The target's only tryptophan sits on a strand within the binding site, just past a loop rich in charged and polar side chains. The protein is a DUF3127 domain-containing protein from Prevotellaceae, and the design is an 88-residue minibinder that meets it with three strands and two helices.

Target sequence: MQNFKVAKLLPAQSGVSQKDGRPWKSREVILEAVQNAIHPDRFVARLFGDAVDKFTAQEGDTIAVGLYHKVREYNGRYYGETSIVDFAQGQAQPF

Starting binder: GEEYTVEEYKMPFENEKLDAYYMVELYRVRDEDGRVVDYYFRAYMFGYSEETEEILDRIEDVVIEFFDENPDGDWDDLEDLIEEIVNA

The two are predicted to dock like this:
């Protein structure tokens, strides 16, 4: 995992699936690289499920996140997609 | 004029053994005659491991195959196929 600053928390979204009424949740987060630069790198990452509720970091906080970067092809065009697949906001227990 | 409709479905899945969560967002585009003219999707996970990544890849393959073989297919059938992959 790498450390990033939470630059912005976008509004959480939620709903239910049509078949079984299963709840779904998502949230977009703008993350900023921890770097000594005039314009630190920023990107949008998405968070899903119960992790939306467990992600309690606030704007301005630094948090360790695991990112998953995908390239999606659609009609001959390529799009980058980034999700948060892991994070740590407290002291991890050692093994 | 020409109008297209977009059907949107969001499907959550869990694998309790891997402590993993998957979200599949599906979009199907129909023309004025109701014919399917396009689709796209996004598949996501929370809970990273080599195993969860392999499952995500299989989910994407099944979605592509489903629409290639049956573009007007039932979302419930696709959801059942993905459930089997997630909880195989």
């Amino acid at each position: 995992m790498q450390n990033f600053k939470v630059a912005k928390l976008l509004p959480a979204q939620s709903g239910v699936s049509q078949k079984d009424g299963r709840p779904w949740k998502s949230r977009e987060v703008i993350l900023e690289a921890v770097q000594n630069a005039i314009h630190p790198d920023r990107f949008v990452a998405r968070l899903f499920g119960d992790a939306v509720d467990k992600f309690t970091a606030q704007e301005g906080d630094t948090i360790a996140v695991g990112l998953y970067h995908k390239v999606r092809e659609y009609n001959g065009r390529y799009y980058g997609e980034t999700s948060i697949v892991d994070f740590a906001q407290g002291q991890a227990q050692p093994f | 004029g020409e109008e297209y409709t977009v059907e949107e479905y969001k499907m959550p899945f869990e694998n309790e053994k891997l402590d993993a969560y998957y979200m599949v967002e599906l979009y199907r585009v129909r023309d004025e005659d109701g014919r399917v003219v396009d689709y796209y999707f996004r598949a996501y996970m929370f809970g990273y491991s080599e195993e969860t990544e392999e499952i995500l890849d299989r989910i994407e393959d099944v979605v592509i195959e489903f629409f290639d073989e049956n573009p007007d297919g039932d979302w419930d059938d696709l959801e059942d196929l993905i459930e089997e992959i997630v909880n195989a």

All structures and outcomes here are computed, not measured, with each mutation's effect inferred from how a prediction rates the interface. Mutations are always in the binder, and each variant is built on the baseline, meaning the best design so far.

## Variant 1: Y9R

Tyr9, on the binder's first strand, rests against the target's loop residue Gln18. With Y9R present, the binder's hold is predicted to tighten, and this becomes the baseline. Arg9 keeps the packing and adds a hydrogen bond to Gln18, while binder Glu79 gains one to target Ser17. A long, flexible side chain with a polar tip probably suits this loop.

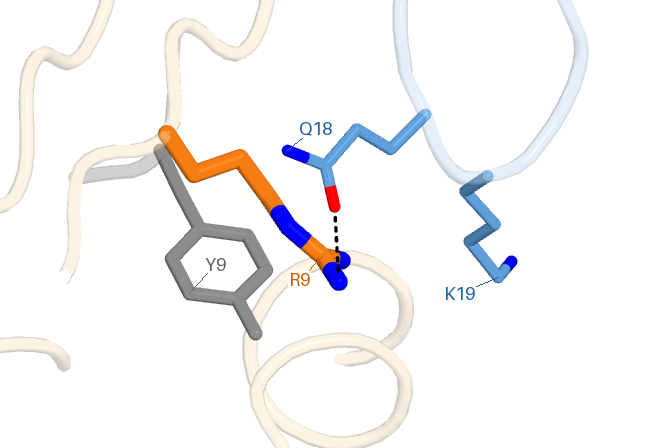
Y9R beside target Gln18 and Lys19, with the old side chain in gray, the new one in orange and target residues in blue. Only one of the repeated predictions is pictured each time, with dashes for its possible hydrogen bonds; the text counts only contacts that most of the models share.

## Variant 2: Y21Q

Tyr21, on the second strand, lies against target Phe48 and Gly49. Y21Q is a probable impairment, so tyrosine stays. Gln21 contacts target Asp50 instead and hydrogen bonds to its backbone, which apparently does not make up for losing a ring against Phe48.

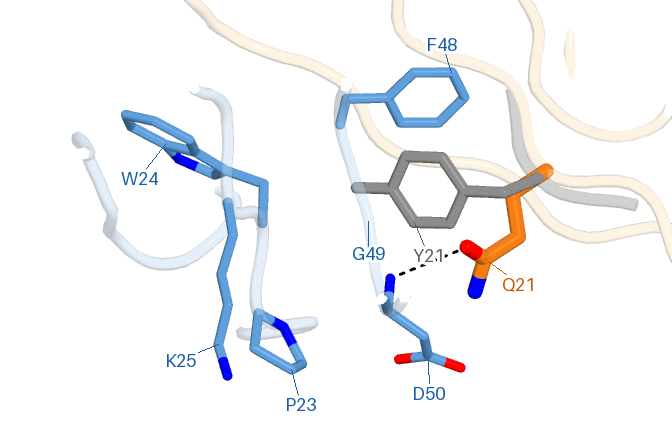
Y21Q with target Trp24, Phe48, Gly49 and Asp50.

## Variant 3: Y40L

On the third strand, Tyr40 leans on target Tyr74. The predicted outcome of Y40L is a loss of engagement, and the mutation is dropped. Leucine still reaches Tyr74, so the difference may lie in the kind of contact, with a flat ring making a better partner than a branched aliphatic group.

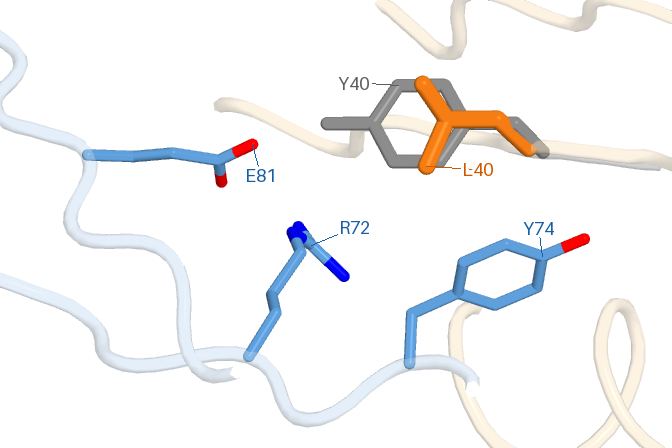
Y40L near target Arg72, Tyr74 and Glu81.

## Variant 4: L56Y

Leu56, in the first helix, touches target Tyr68. The L56Y variant's affinity is estimated to be higher than the baseline's, and it is carried forward. Tyr56 keeps that contact, adds packing against target Lys70 and hydrogen bonds to target Arg72. Contacts shift elsewhere too, but the likely advantage is a ring that covers the nonpolar stem of the lysine while presenting a hydroxyl to the arginine.

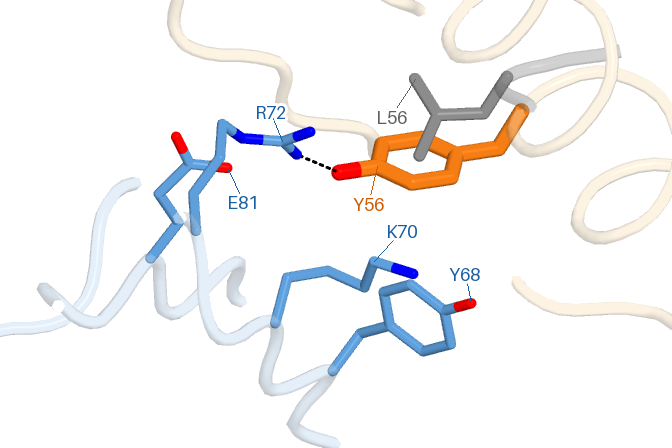
L56Y with target Tyr68, Lys70, Arg72 and Glu81.

## Variant 5: A43E

Ala43, on the third strand, makes a backbone hydrogen bond with target Glu81. With A43E in place, the binder's hold is expected to stay about the same, and the baseline is unchanged. Glu43 keeps that bond and adds nothing, which fits a contact that needs no particular side chain.

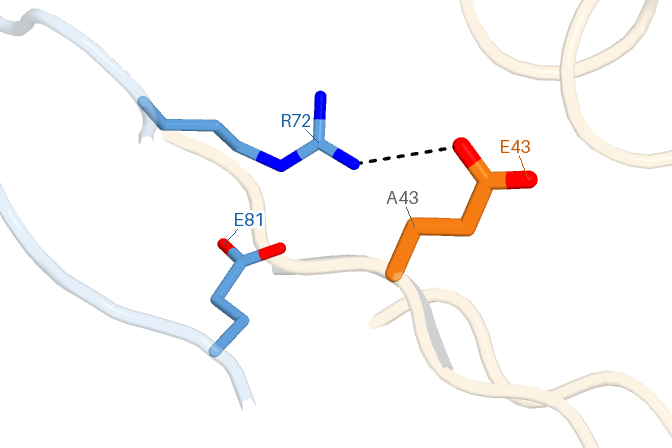
A43E beside target Arg72 and Glu81.

## Variant 6: E25D

Glu25, on the second strand, forms a salt bridge with target Arg46. E25D comes out as a probable impairment, and a large one, so glutamate stays. Asp25 has no stable contact with the target, and binder Tyr44 loses its packing against target Thr82 and Ser83. The charge is unchanged, which points to reach: one methylene fewer seems to leave the carboxylate short of Arg46.

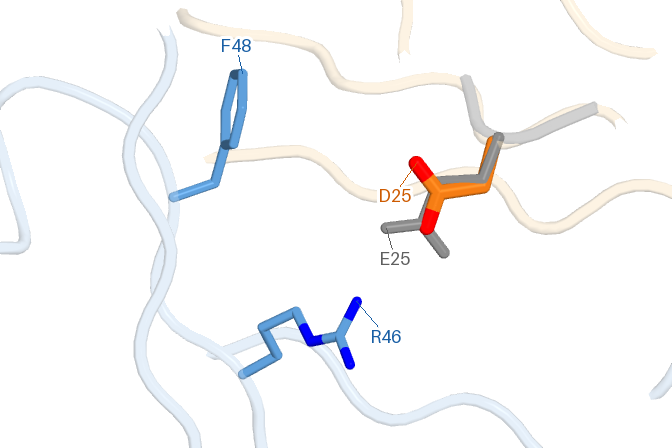
E25D with target Arg46 and Phe48.

## Variant 7: E8T

Glu8 sits on the first strand and has no consistent contact with the target. The computed result of E8T is weaker engagement, and it is not kept. Thr8 finds no partner either, and the changes elsewhere are all gains, such as binder Tyr40 meeting target Tyr79. The contacts do not explain this one.

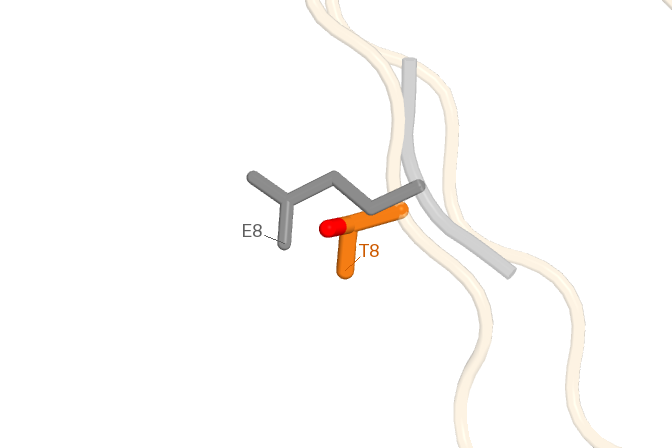
E8T, with no target residue near enough to be drawn.

## Variant 8: M23Q

Met23, on the second strand, nestles against target Trp24 and Phe48. The M23Q variant's estimated affinity is close to that of the baseline, which keeps methionine. Gln23 retains Phe48 but lets go of Trp24. Its similar length may preserve enough of the packing despite the polar end.

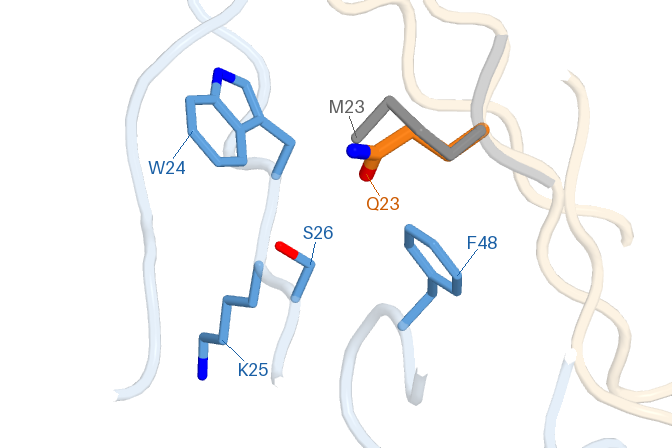
M23Q with target Trp24, Lys25, Ser26 and Phe48.

## Variant 9: F46H

Phe46, at the end of the third strand, is surrounded by target Leu47, Ala51, Val85, Asp86 and Phe87. With F46H, the hold is predicted to loosen, so phenylalanine remains. His46 hydrogen bonds to the backbone of target Ile84 but loses Leu47 and Asp86. A smaller, more polar ring probably fills this largely hydrophobic pocket less well.

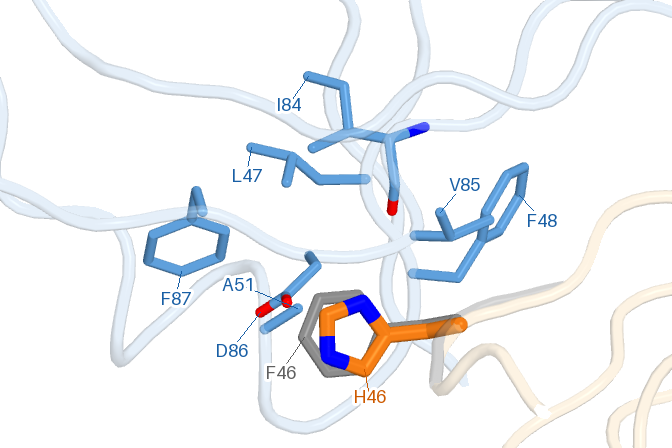
F46H among target Leu47, Ala51, Ile84, Val85, Asp86 and Phe87.

## Variant 10: A43L

Ala43 still meets the target only through its backbone hydrogen bond with Glu81. A43L is a probable improvement and joins the baseline. Leu43 keeps the same bond without gaining a contact, and binder Glu60 loses a salt bridge to target Lys70, so the contacts offer no explanation. Leucine might support the binder's own strand in a way that alanine and glutamate do not.

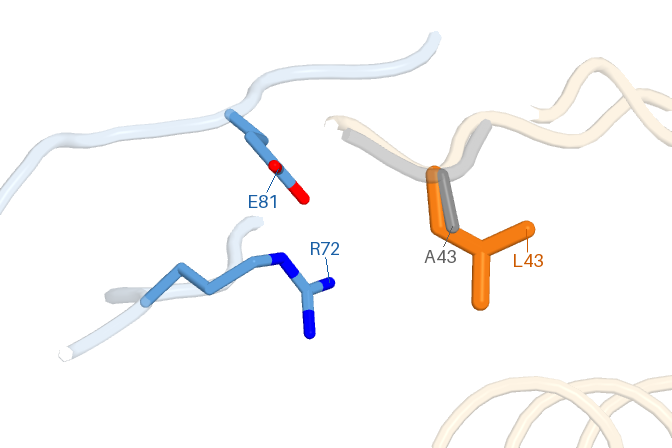
A43L beside target Arg72 and Glu81.

## Variant 11: F46I

Here isoleucine replaces the Phe46 ring in the target pocket lined by Leu47, Ala51, Val85, Asp86 and Phe87. The predicted outcome of F46I is a large loss, and the baseline stands. The binder can no longer be placed reliably, so there are no new contacts to read. Taken with histidine, this suggests that the pocket needs size and shape as well as hydrophobicity.

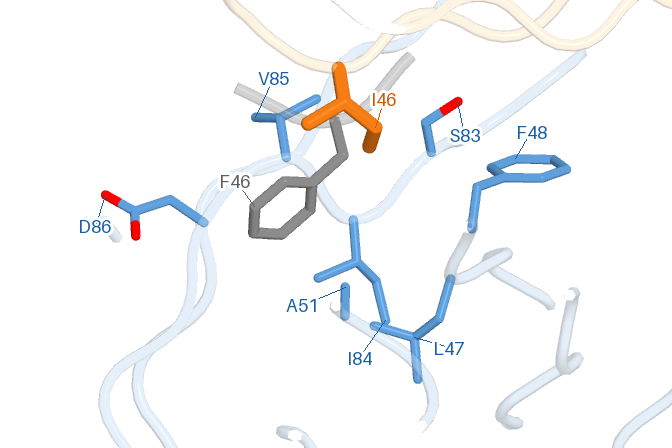
F46I with target Leu47, Phe48, Ala51, Val85 and Asp86.

## Variant 12: R9T

In the current baseline, Arg9 lies against target Gln18, though without the earlier hydrogen bond. The R9T variant's affinity is estimated to be far lower, so arginine is retained. The modelled complex is too uncertain to assign contacts. Tyrosine and arginine both reach the loop, and threonine may simply be too short.

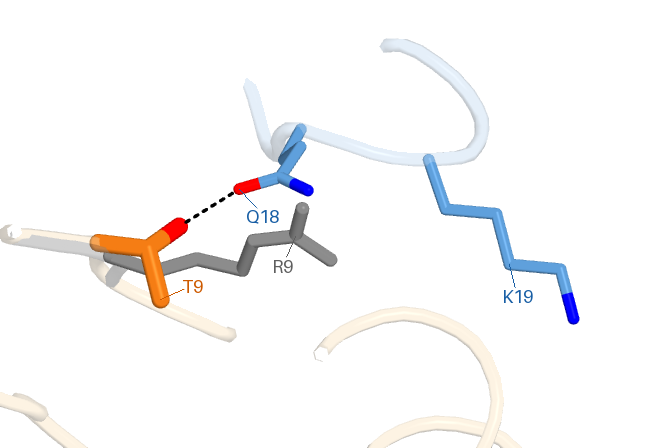
R9T near target Gln18 and Lys19.

## Variant 13: F13L

Binder Phe13, on the first strand, only grazes target Arg22. Given F13L, the predicted hold is about as firm as before, and the baseline does not move. Leu13 is just as peripheral. Binder Glu83 gains a salt bridge to target Lys19 but also approaches the like-charged Asp20, and these effects may offset each other.

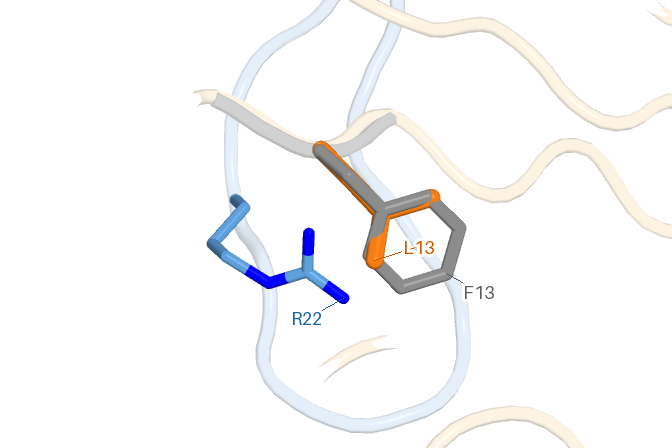
F13L beside target Arg22.

## Variant 14: Y56L

Tyr56 contacts target Tyr68 and Lys70 and hydrogen bonds to Arg72. Returning it to leucine, now with Leu43 present, is a probable impairment, so tyrosine stays. Leu56 touches both Tyr68 and Lys70, but the bond to Arg72 goes, as does binder Glu60's salt bridge to that arginine. This suggests that tyrosine's advantage owes much to engaging Arg72.

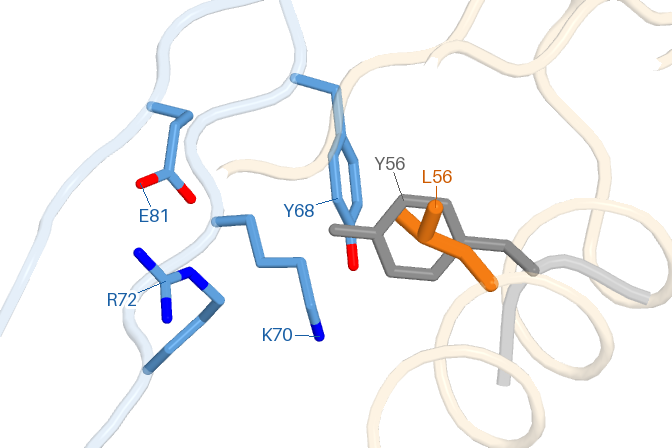
Y56L with target Tyr68, Lys70, Arg72 and Glu81.

## Variant 15: D76Q

Asp76, in the second helix, sits against target Lys19. The modelled outcome of D76Q is a loss of engagement, and it is set aside. Gln76 hardly reaches the lysine, and binder Glu79 loses its salt bridge to target Arg22. The negative charge plausibly helps keep this helix against those basic residues.

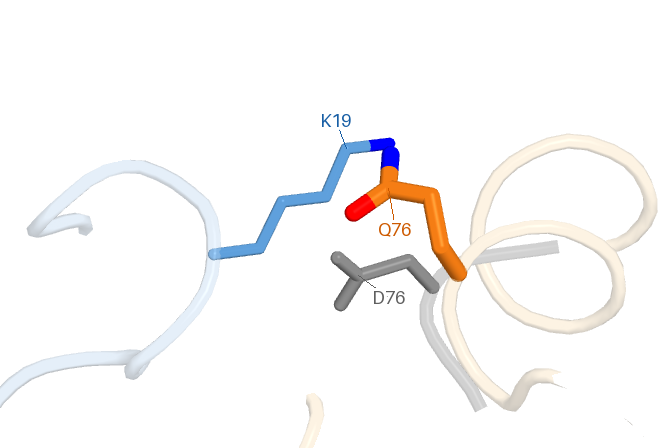
D76Q beside target Lys19.

## Variant 16: D38N

Asp38, on the third strand, makes only glancing contact with target Tyr74 and Asn75 in this baseline. Affinity with D38N is estimated to be about the same, and the mutation is not adopted. Asn38 both packs against Tyr74 and hydrogen bonds to it, but contacts at the edge of an interface may gain little over contact with water.

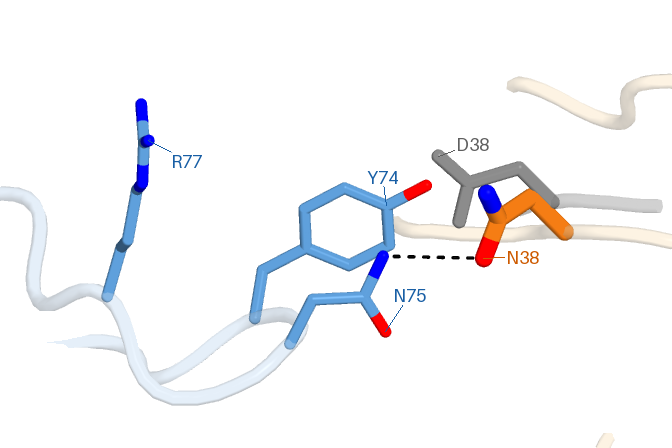
D38N near target Tyr74, Asn75 and Arg77.

## Variant 17: Y21F

Y21F removes the hydroxyl from the ring that covers target Phe48 and Gly49. With this mutation, the binder's grip is predicted to hold steady, and Tyr21 remains in the baseline. Phe21 keeps both contacts and also touches target Trp24. Set beside Y21Q, this implies that the ring matters and the hydroxyl is dispensable.

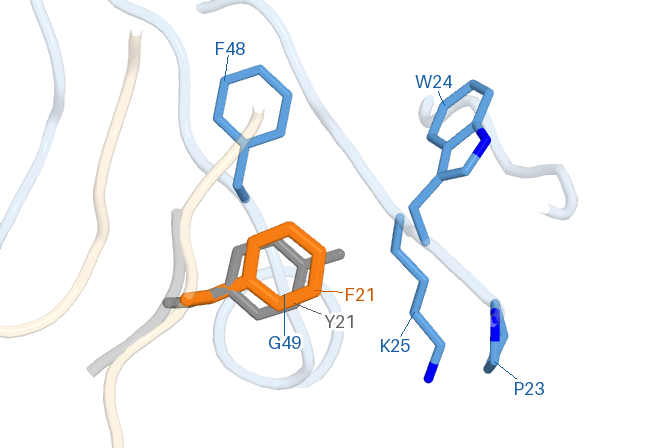
Y21F with target Trp24, Phe48 and Gly49.

## Variant 18: F13I

F13I puts a β-branched side chain where Phe13 brushes target Arg22. It is a probable wash, leaving the baseline as it is. Ile13 remains at the fringe, and binder Glu83 gains the same neighbors as with leucine. The side chain at position 13 seems to contribute little to the interface.

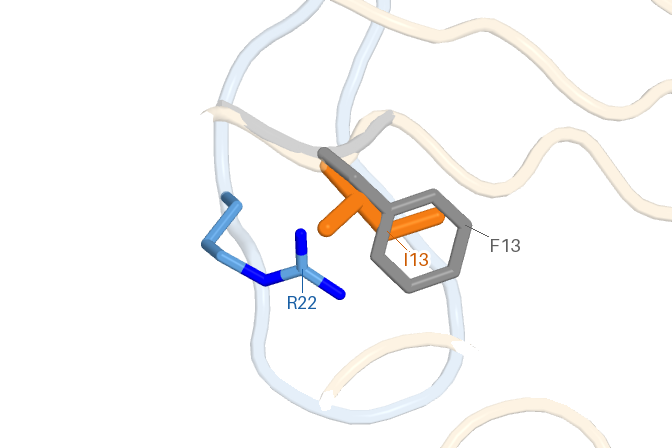
F13I beside target Arg22.

## What the target wants

The best design overall is Y9R/A43L/L56Y, which is predicted to engage the target far better than the starting binder.

Final sequence: GEEYTVEERKMPFENEKLDAYYMVELYRVRDEDGRVVDYYFRLYMFGYSEETEEIYDRIEDVVIEFFDENPDGDWDDLEDLIEEIVNA

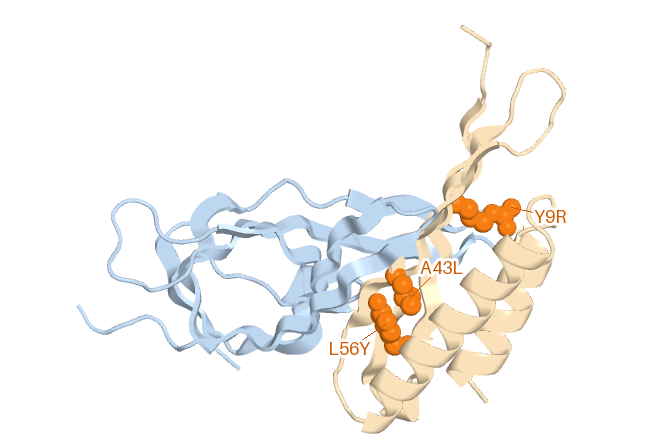
The whole final complex, with the target in pale blue, the binder in pale orange and the Y9R/A43L/L56Y side chains as orange spheres.

The predictions favor a binder whose third strand and following loop make backbone hydrogen bonds along target Tyr79, Glu81, Ser83 and Val85. Around that frame they favor aromatic side chains: phenylalanine at binder position 46 for the pocket by target Leu47 and Phe87, tyrosine or phenylalanine at 21 against target Phe48, tyrosine at 40 against target Tyr74, and tyrosine at 56 to span target Tyr68, Lys70 and Arg72.

Among the charged positions, they favor a full-length glutamate at 25 for target Arg46, a long arginine at 9 beside target Gln18, and an acidic second helix, including Asp76, facing target Lys19 and Arg22. Binder Leu43 and Glu8 are also preferred, for reasons the contacts do not reveal, while positions 13, 23 and 38 tolerate the substitutions tried.

The changes to avoid, by these predictions, are above all shortening binder residue 9 or 25 and replacing the ring at 46 with a branched side chain. Trading aromatic packing for a new hydrogen bond is also disfavored, at both 21 and 46.